Side-chain substitutions in a minibinder against a RICIN domain-containing protein

The target is a RICIN domain-containing protein from Phenylobacterium sp.

Target sequence: MPPDQRVRFISYLNPNLALGRDGAKTVIRNLNESGLVWIRRDRGPGAFSLLHETDNYGLFWSGKGDPLGLCPFNPDDREQYCTADLLGAGRWPWFALNNHDHSHVADVDHSGTTSGTNVIAWTWYSSAQPEDNQVWRMENV

Starting binder sequence: MEKTYELSEEEFEELNKRIAKLIEKYGAKDKVPGGADFIMQLVKEGKTIEEREAKAEKILKKYAKV

Modelled complex:
């Protein structure tokens, strides 16, 4: 199995912000704040789990419109699986971060640009491209 | 109407109490730092406290004793 990776997820909407945590929920945070590091753990073909480095709680998909959540890690819980939709060669390295069945993406709520804005589970229906607030890049730390 | 439903102070307190009981029901006390307030962060959608409570119960199964 590939080793775990320490990563951050940088927001396309505002690259000075990254995926972080506020208690039980995900939020965007400024790059100079703590809590931005996730442990990416492979879960089979094209899927991975994200564990928050502070307590190894797993990111889980909580339902449409709600913030993504943190709960005790369970490798058998498909609600803790993420996938990435590559947006084509011209958009590399940017991607949409999805749940396991691609029904939801990680979405910066109302396209907020301030630290503490919720990252929610939302849908992506438009023809070929997610909205800017649904696009991320992963970087090793 | 497209307005997001916000809980009254009384509804918030009642939902908080119900979630605390659910934490006890699932033996999840040691896995939910800060108690019901921790779970309240995750149940923002729902037009009634009953809908939010049902969501909270589903979530709390992830924290249940194994």
């Amino acid at each position: 199995m590939p080793p775990d990776q320490r990563v951050r997820f940088i927001s396309y909407l505002n690259p000075n912000l990254a995926l972080g945590r506020d208690g039980a929920k995900t939020v965007i945070r400024n790059l100079n704040e703590s809590g931005l590091v996730w442990i990416r753990r492979d879960r089979g073909p094209g899927a991975f789990s994200l564990l928050h480095e502070t307590d190894n709680y797993g990111l889980f998909w909580s339902g449409k419109g709600d913030p993504l959540g943190l709960c005790p890690f369970n490798p058998d819980d498909r609600e803790q699986y993420c996938t990435a939709d590559l947006l084509g060669a011209g958009r590399w390295p940017w991607f949409a971060l999805n749940n396991h069945d691609h029904s939801h993406v990680a979405d910066v709520d109302h396209s907020g640009t301030t630290s503490g804005t919720n990252v929610i589970a939302w849908t992506w229906y438009s023809s070929a491209q997610p909205e800017d607030n649904q696009v991320w890049r992963m970087e090793n730390v | 109407m497209e307005k997001t439903y916000e809980l009254s102070e009384e509804e918030f307190e009642e939902l908080n109490k119900r979630i605390a009981k659910l934490i006890e029901k699932y033996g999840a006390k040691d896995k939910v730092p800060g108690g019901a307030d921790f779970i309240m962060q995750l149940v923002k959608e729902g037009k009634t406290i009953e809908e939010r409570e049902a969501k909270a119960e589903k979530i709390l199964k992830k924290y249940a004793k194994v």

All structures and binding effects described here are computed, and none has been measured.

The first variant carries the binder substitutions F38L, L42M and K62R. In helix 2, F38 rests on target G23 and A24, and L42 on target A24, K25 and F60; in helix 3, K62 forms salt bridges with target D77 and E79. Predicted binding is essentially unchanged, so the starting design remains the parent sequence, the one from which further variants are made. L38 shifts to target A24 and K25, M42 loses F60, and R62 bridges only to D77. Binder P33 gains a hydrogen bond to the target backbone while Q41 loses its own, so gains and losses may cancel.

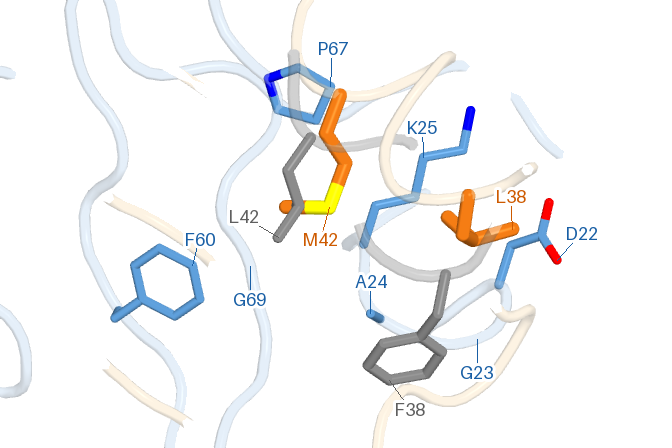
L42M and F38L near target A24, K25 and F60, with old side chains gray, new ones orange and target residues blue. Each close-up shows one of several predicted models, with close polar atoms joined by dashes; only those that persist from model to model count as bonds in the text.

K31E, F38H, L42F and E45D alter the same helix 2 pair and two loop residues whose backbones bond to the target, K31 to Y57 and E45 to D66. This variant is a much poorer predicted binder. It cannot be placed reliably on the target, which leaves the cause unresolved.

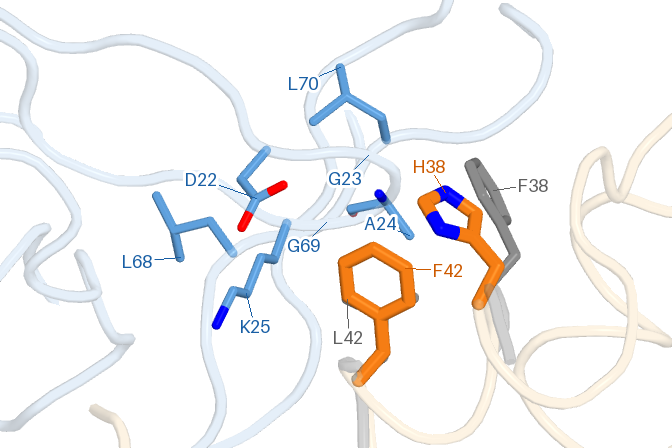
L42F and F38H, overlaid on the parent pose near target G23, A24 and K25.

F12Y, at a helix 1 position without lasting target contact, is combined with K62R and Y63F. Binder Y63, in helix 3, lies against target C71 and P72 and hydrogen-bonds to the L70 backbone. Predicted binding is weaker. F63 keeps the ring contacts but lacks the hydroxyl for that bond, and R62 again loses the bridge to target E79, although neither loss can be singled out as the cause.

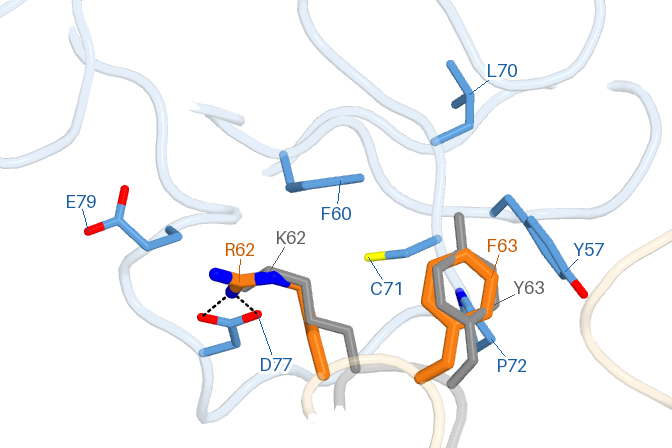
K62R and Y63F beside target L70, C71, P72, D77 and E79.

The next variant joins L42M and Y63M with K44F and K55H. Binder K44 sits in a loop against target P67, close to the like charge of K25, while K55 in helix 3 pairs with target D66. The set is computed to be strongly unfavorable. No dependable pose emerges, though weakening the charge pair with target D66 could contribute.

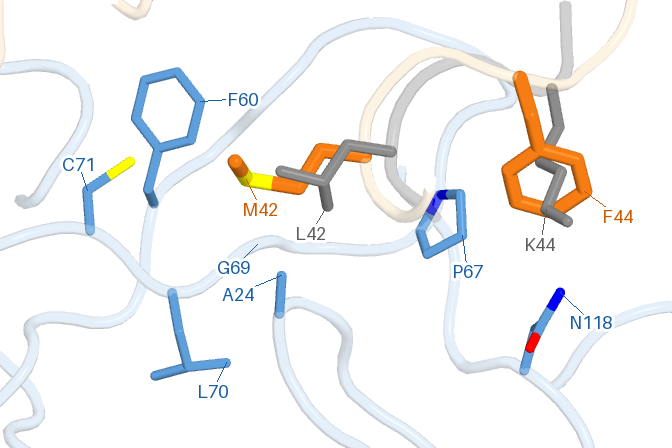
L42M and K44F with target A24, F60 and P67.

K44R, E45S and K62R change the lysine near target K25, the glutamate lying on target G65 and D66, and the lysine bridging target D77 and E79. Together they are predicted to improve binding, and this variant becomes the parent sequence. R44 forms a salt bridge with target D109 and a hydrogen bond to the G65 backbone, while the S45 side chain bonds to target D66. The likely advantage is that arginine reaches an acidic partner and serine replaces a negative charge beside an aspartate. R62 retains the bridge to target D77, and binder P33 again gains a backbone bond to target A24.

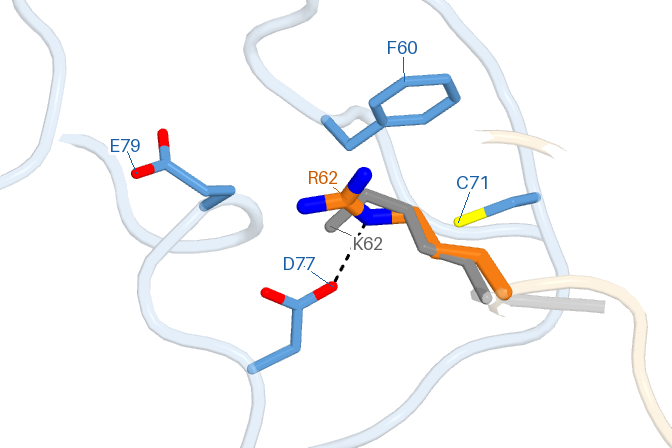
K62R with target F60, C71, D77 and E79.

E2P, P33G and R44I follow. Binder E2 only grazes target W122, loop residue P33 lies against target G23, A24 and Y57, and R44 engages target G65 and D109. Predicted binding is far weaker. I44 keeps its contacts with target D66 and P67 but cannot make arginine's polar interactions, and neither P2 nor G33 holds a steady contact. Two separate loop anchors appear to be weakened at once.

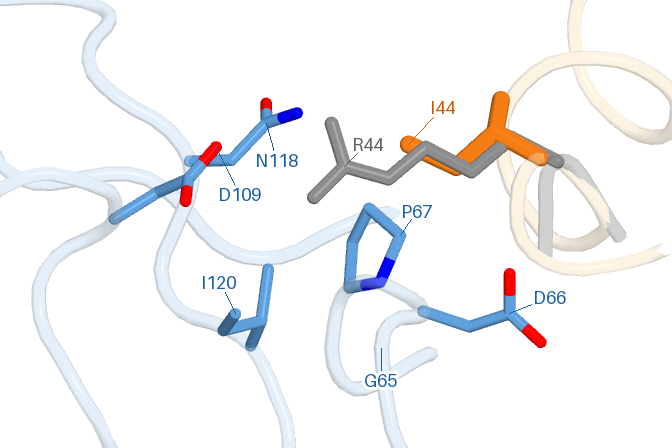
R44I with target G65, D66, P67 and D109.

F38Y, L42R and I59V address hydrophobic positions. In the parent sequence, F38 covers target D22 through K25, L42 touches target K25, P67 and G69, and I59 in helix 3 meets target F60. The result is a much poorer predicted binder. Yet Y38 gains a hydrogen bond to target D22, R42 bonds to target S62 and the P67 backbone, and V59 still reaches F60. The contacts do not explain the decline; one possibility is the cost of confining a positive charge beside target K25.

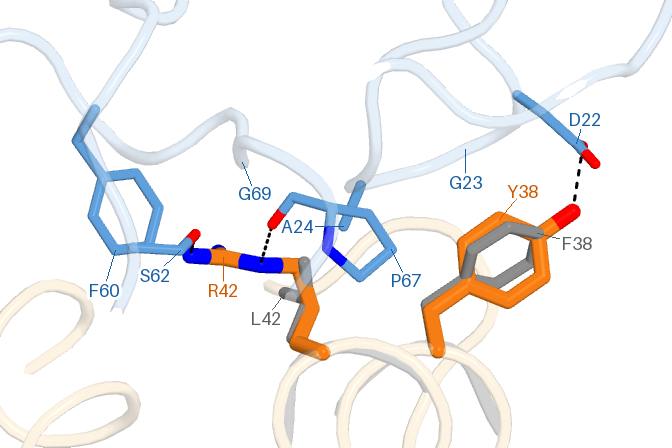
L42R and F38Y with target D22, F60, S62 and P67.

Another variant combines F38L and L42R with R44P and R62A, replacing the arginines paired with target D109 and D77. These substitutions are predicted to impair binding severely. The binder's placement is uncertain, plausibly because neither proline nor alanine can form a salt bridge.

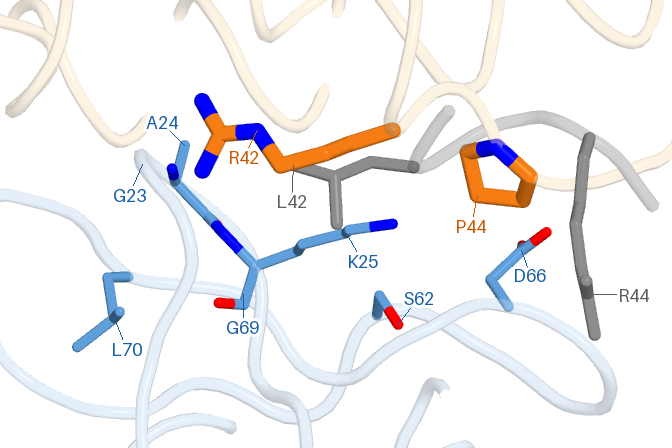
L42R and R44P, overlaid on the parent pose near target K25, S62 and D66.

P33L, V43Y and Y63Q replace the proline against target A24, a helix 2 valine that brushes target D66, and the ring on target C71 and P72. The computed effect is highly unfavorable. No clear binding mode remains, perhaps because the rigid proline and aromatic surfaces are both gone.

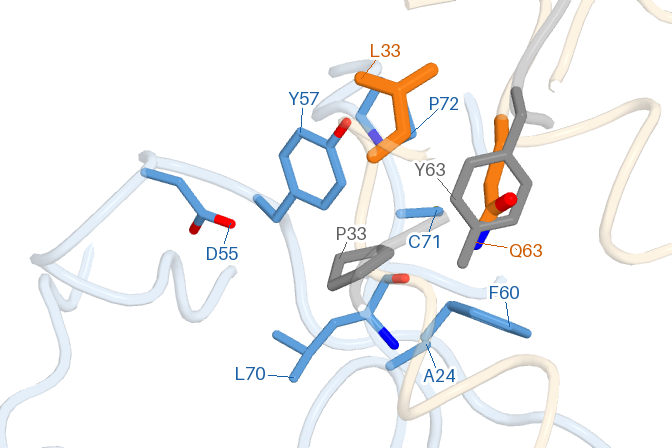
P33L and Y63Q, overlaid on the parent pose near target A24, Y57, C71 and P72.

S45K, K55A and R62Q all concern partners of target aspartates: S45 and K55 engage D66, and R62 engages D77. Predicted binding is much weaker, with no well-defined complex. The removal of charge pairs on both sides of target F60 is a reasonable but unconfirmed explanation.

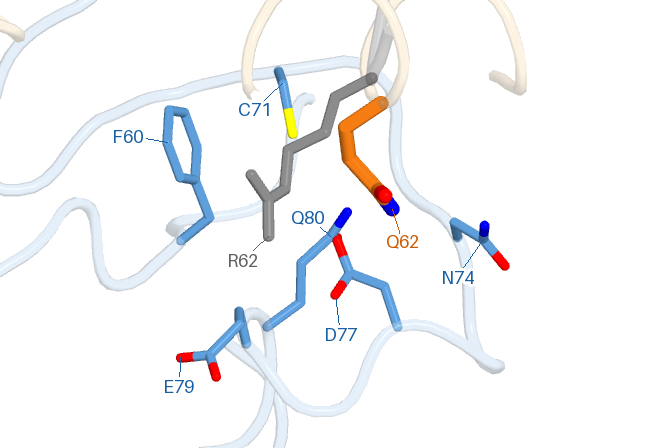
R62Q, overlaid on the parent pose near target F60, D77 and E79.

E2L and G34T change loop residues in marginal contact with target W122 and G23, respectively, while R62V changes the arginine on target F60, C71 and D77. This is a far poorer predicted binder, and its orientation is unresolved. Valine lacks arginine's reach and charge, and threonine might also strain a glycine-containing loop.

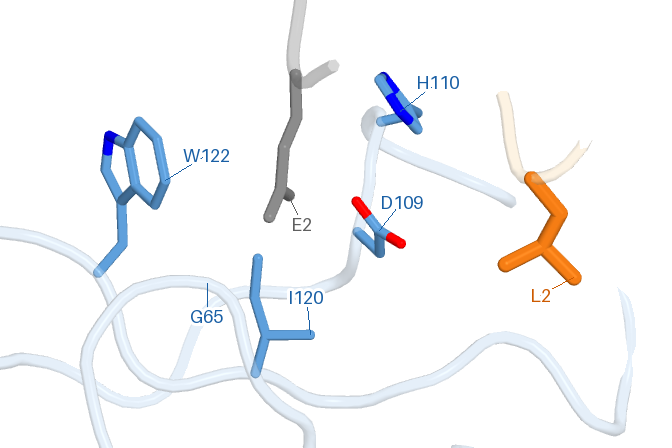
E2L, overlaid on the parent pose near target H110, I120 and W122.

E2I, K31I, P33W and S45W place hydrophobic side chains at loop positions facing target W122, Y57, A24 and D66, respectively. They are predicted to impair binding greatly. Without a trustworthy pose, crowding by the tryptophans at close backbone contacts is only a conjecture.

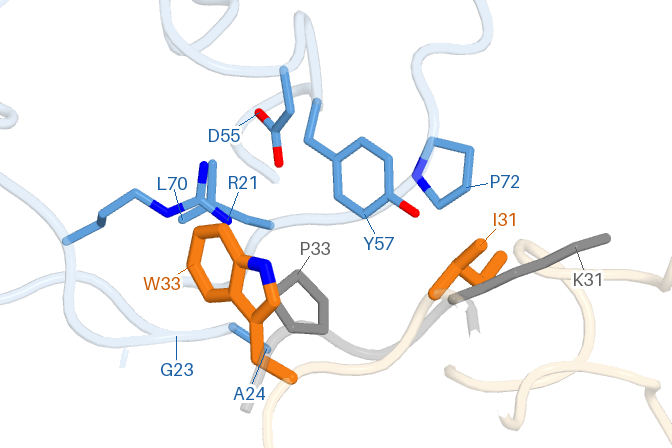
P33W and K31I, overlaid on the parent pose near target G23, A24 and Y57.

K31R and P33A, both adjoining target Y57, come with L42D beside target P67 and G69 and R62Q opposite target D77. The combination is computed to be very unfavorable and yields no settled arrangement. A carboxylate may suit the leucine's packing site poorly, and glutamine cannot preserve the salt bridge.

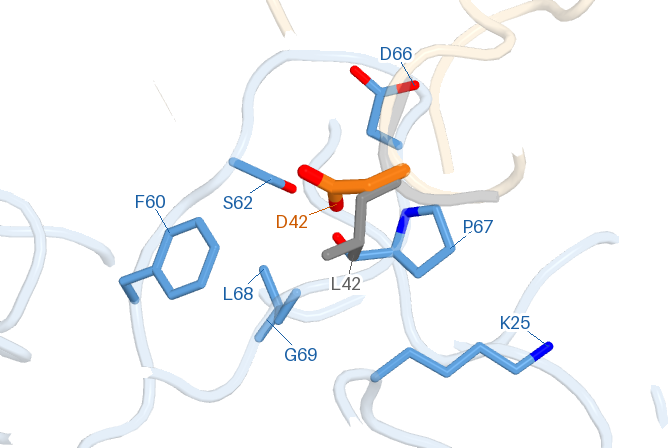
L42D, overlaid on the parent pose near target K25, P67 and G69.

Q41H, V43N and R62I replace a helix 2 glutamine hydrogen-bonded to target K25, the valine near target D66, and the arginine paired with target D77. Predicted binding falls sharply. The new contacts cannot be assigned, but the result fits a need for positive charge at binder position 62.

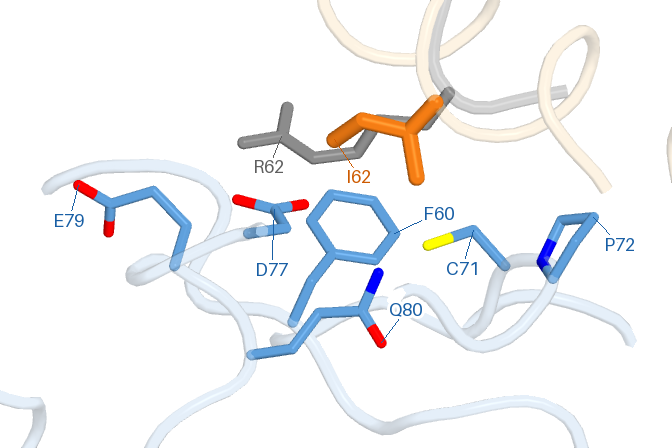
R62I, overlaid on the parent pose near target F60, C71 and D77.

E2R, K31E, F38M and Y63Q span the interface, at residues touching target W122, Y57, the D22 to K25 segment and the L70 to P72 segment. The variant is a much poorer predicted binder, with no reliable placement. Loss of the ring at binder position 63 may matter, though the two charge reversals could also contribute.

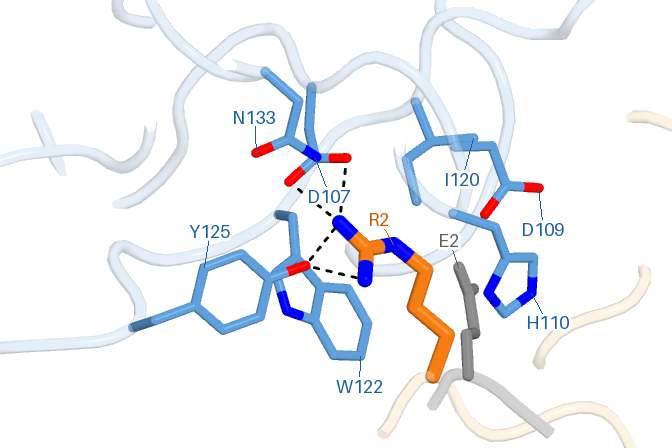
E2R with target D107, D109 and W122.

K3E and T4Y alter N-terminal residues with no lasting target contact, and accompany F38L and Y63F, which alter the rings on target D22 to K25 and on C71 and P72. Predicted binding is stronger, and all four substitutions are kept. Y4 now lies against target G65 and hydrogen-bonds to its backbone. L38 rests on target A24 and K25, binder L42 gains contact with A24, and F63 stays on target C71 and P72. Since F38L and Y63F also occur in variants that do not improve, the new Y4 contact is a plausible source of the gain, but no variant isolates it.

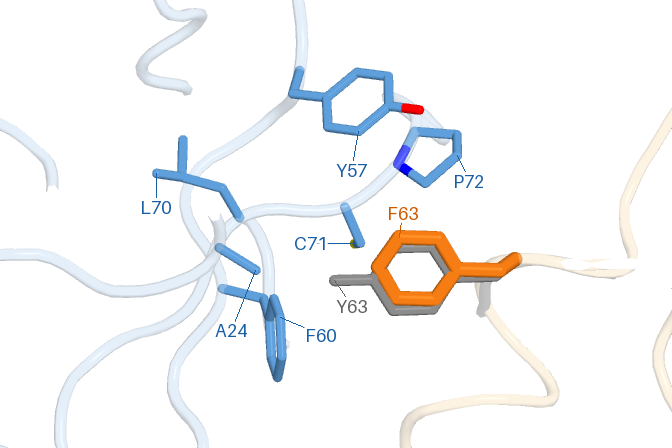
Y63F with target L70, C71 and P72.

This variant is the best overall. Carrying K3E, T4Y, F38L, K44R, E45S, K62R and Y63F, it is a far better predicted binder than the starting design, and its interface is modelled with confidence.

Final binder sequence: MEEYYELSEEEFEELNKRIAKLIEKYGAKDKVPGGADLIMQLVRSGKTIEEREAKAEKILKRFAKV

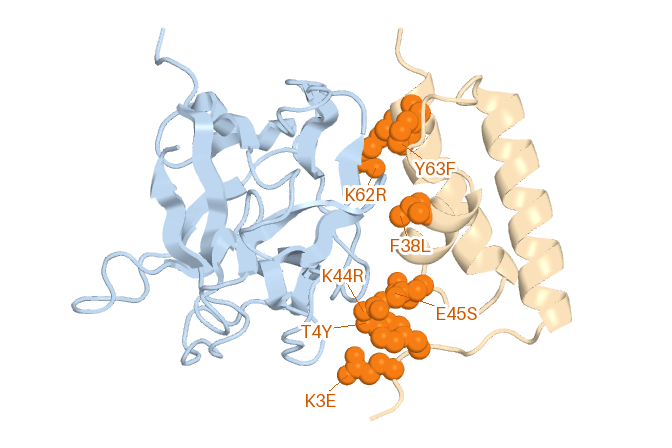
The final complex, with the target pale blue, the binder pale orange and side chains that differ from the start as orange spheres.

The predictions favor a binder that complements the target's aspartates: arginine at position 44 for D109, serine at 45 and lysine at 55 for D66, and a long basic side chain at 62 for D77. They also favor nonpolar packing, with binder P33, L38 and L42 around target A24, I59 on target F60, and an aromatic ring at 63 on target C71 and P72, where the hydroxyl appears dispensable. Hydrogen bonds from binder Y4, the K31 backbone and Q41 to target G65, Y57 and K25, respectively, complete the interface.

Variants that put a charge at binder position 42, replace P33, remove the positive charge at 44, 55 or 62, or lose the ring at 63 are all much poorer predicted binders. The predictions therefore favor avoiding these changes, with the caveat that each is seen only alongside other substitutions.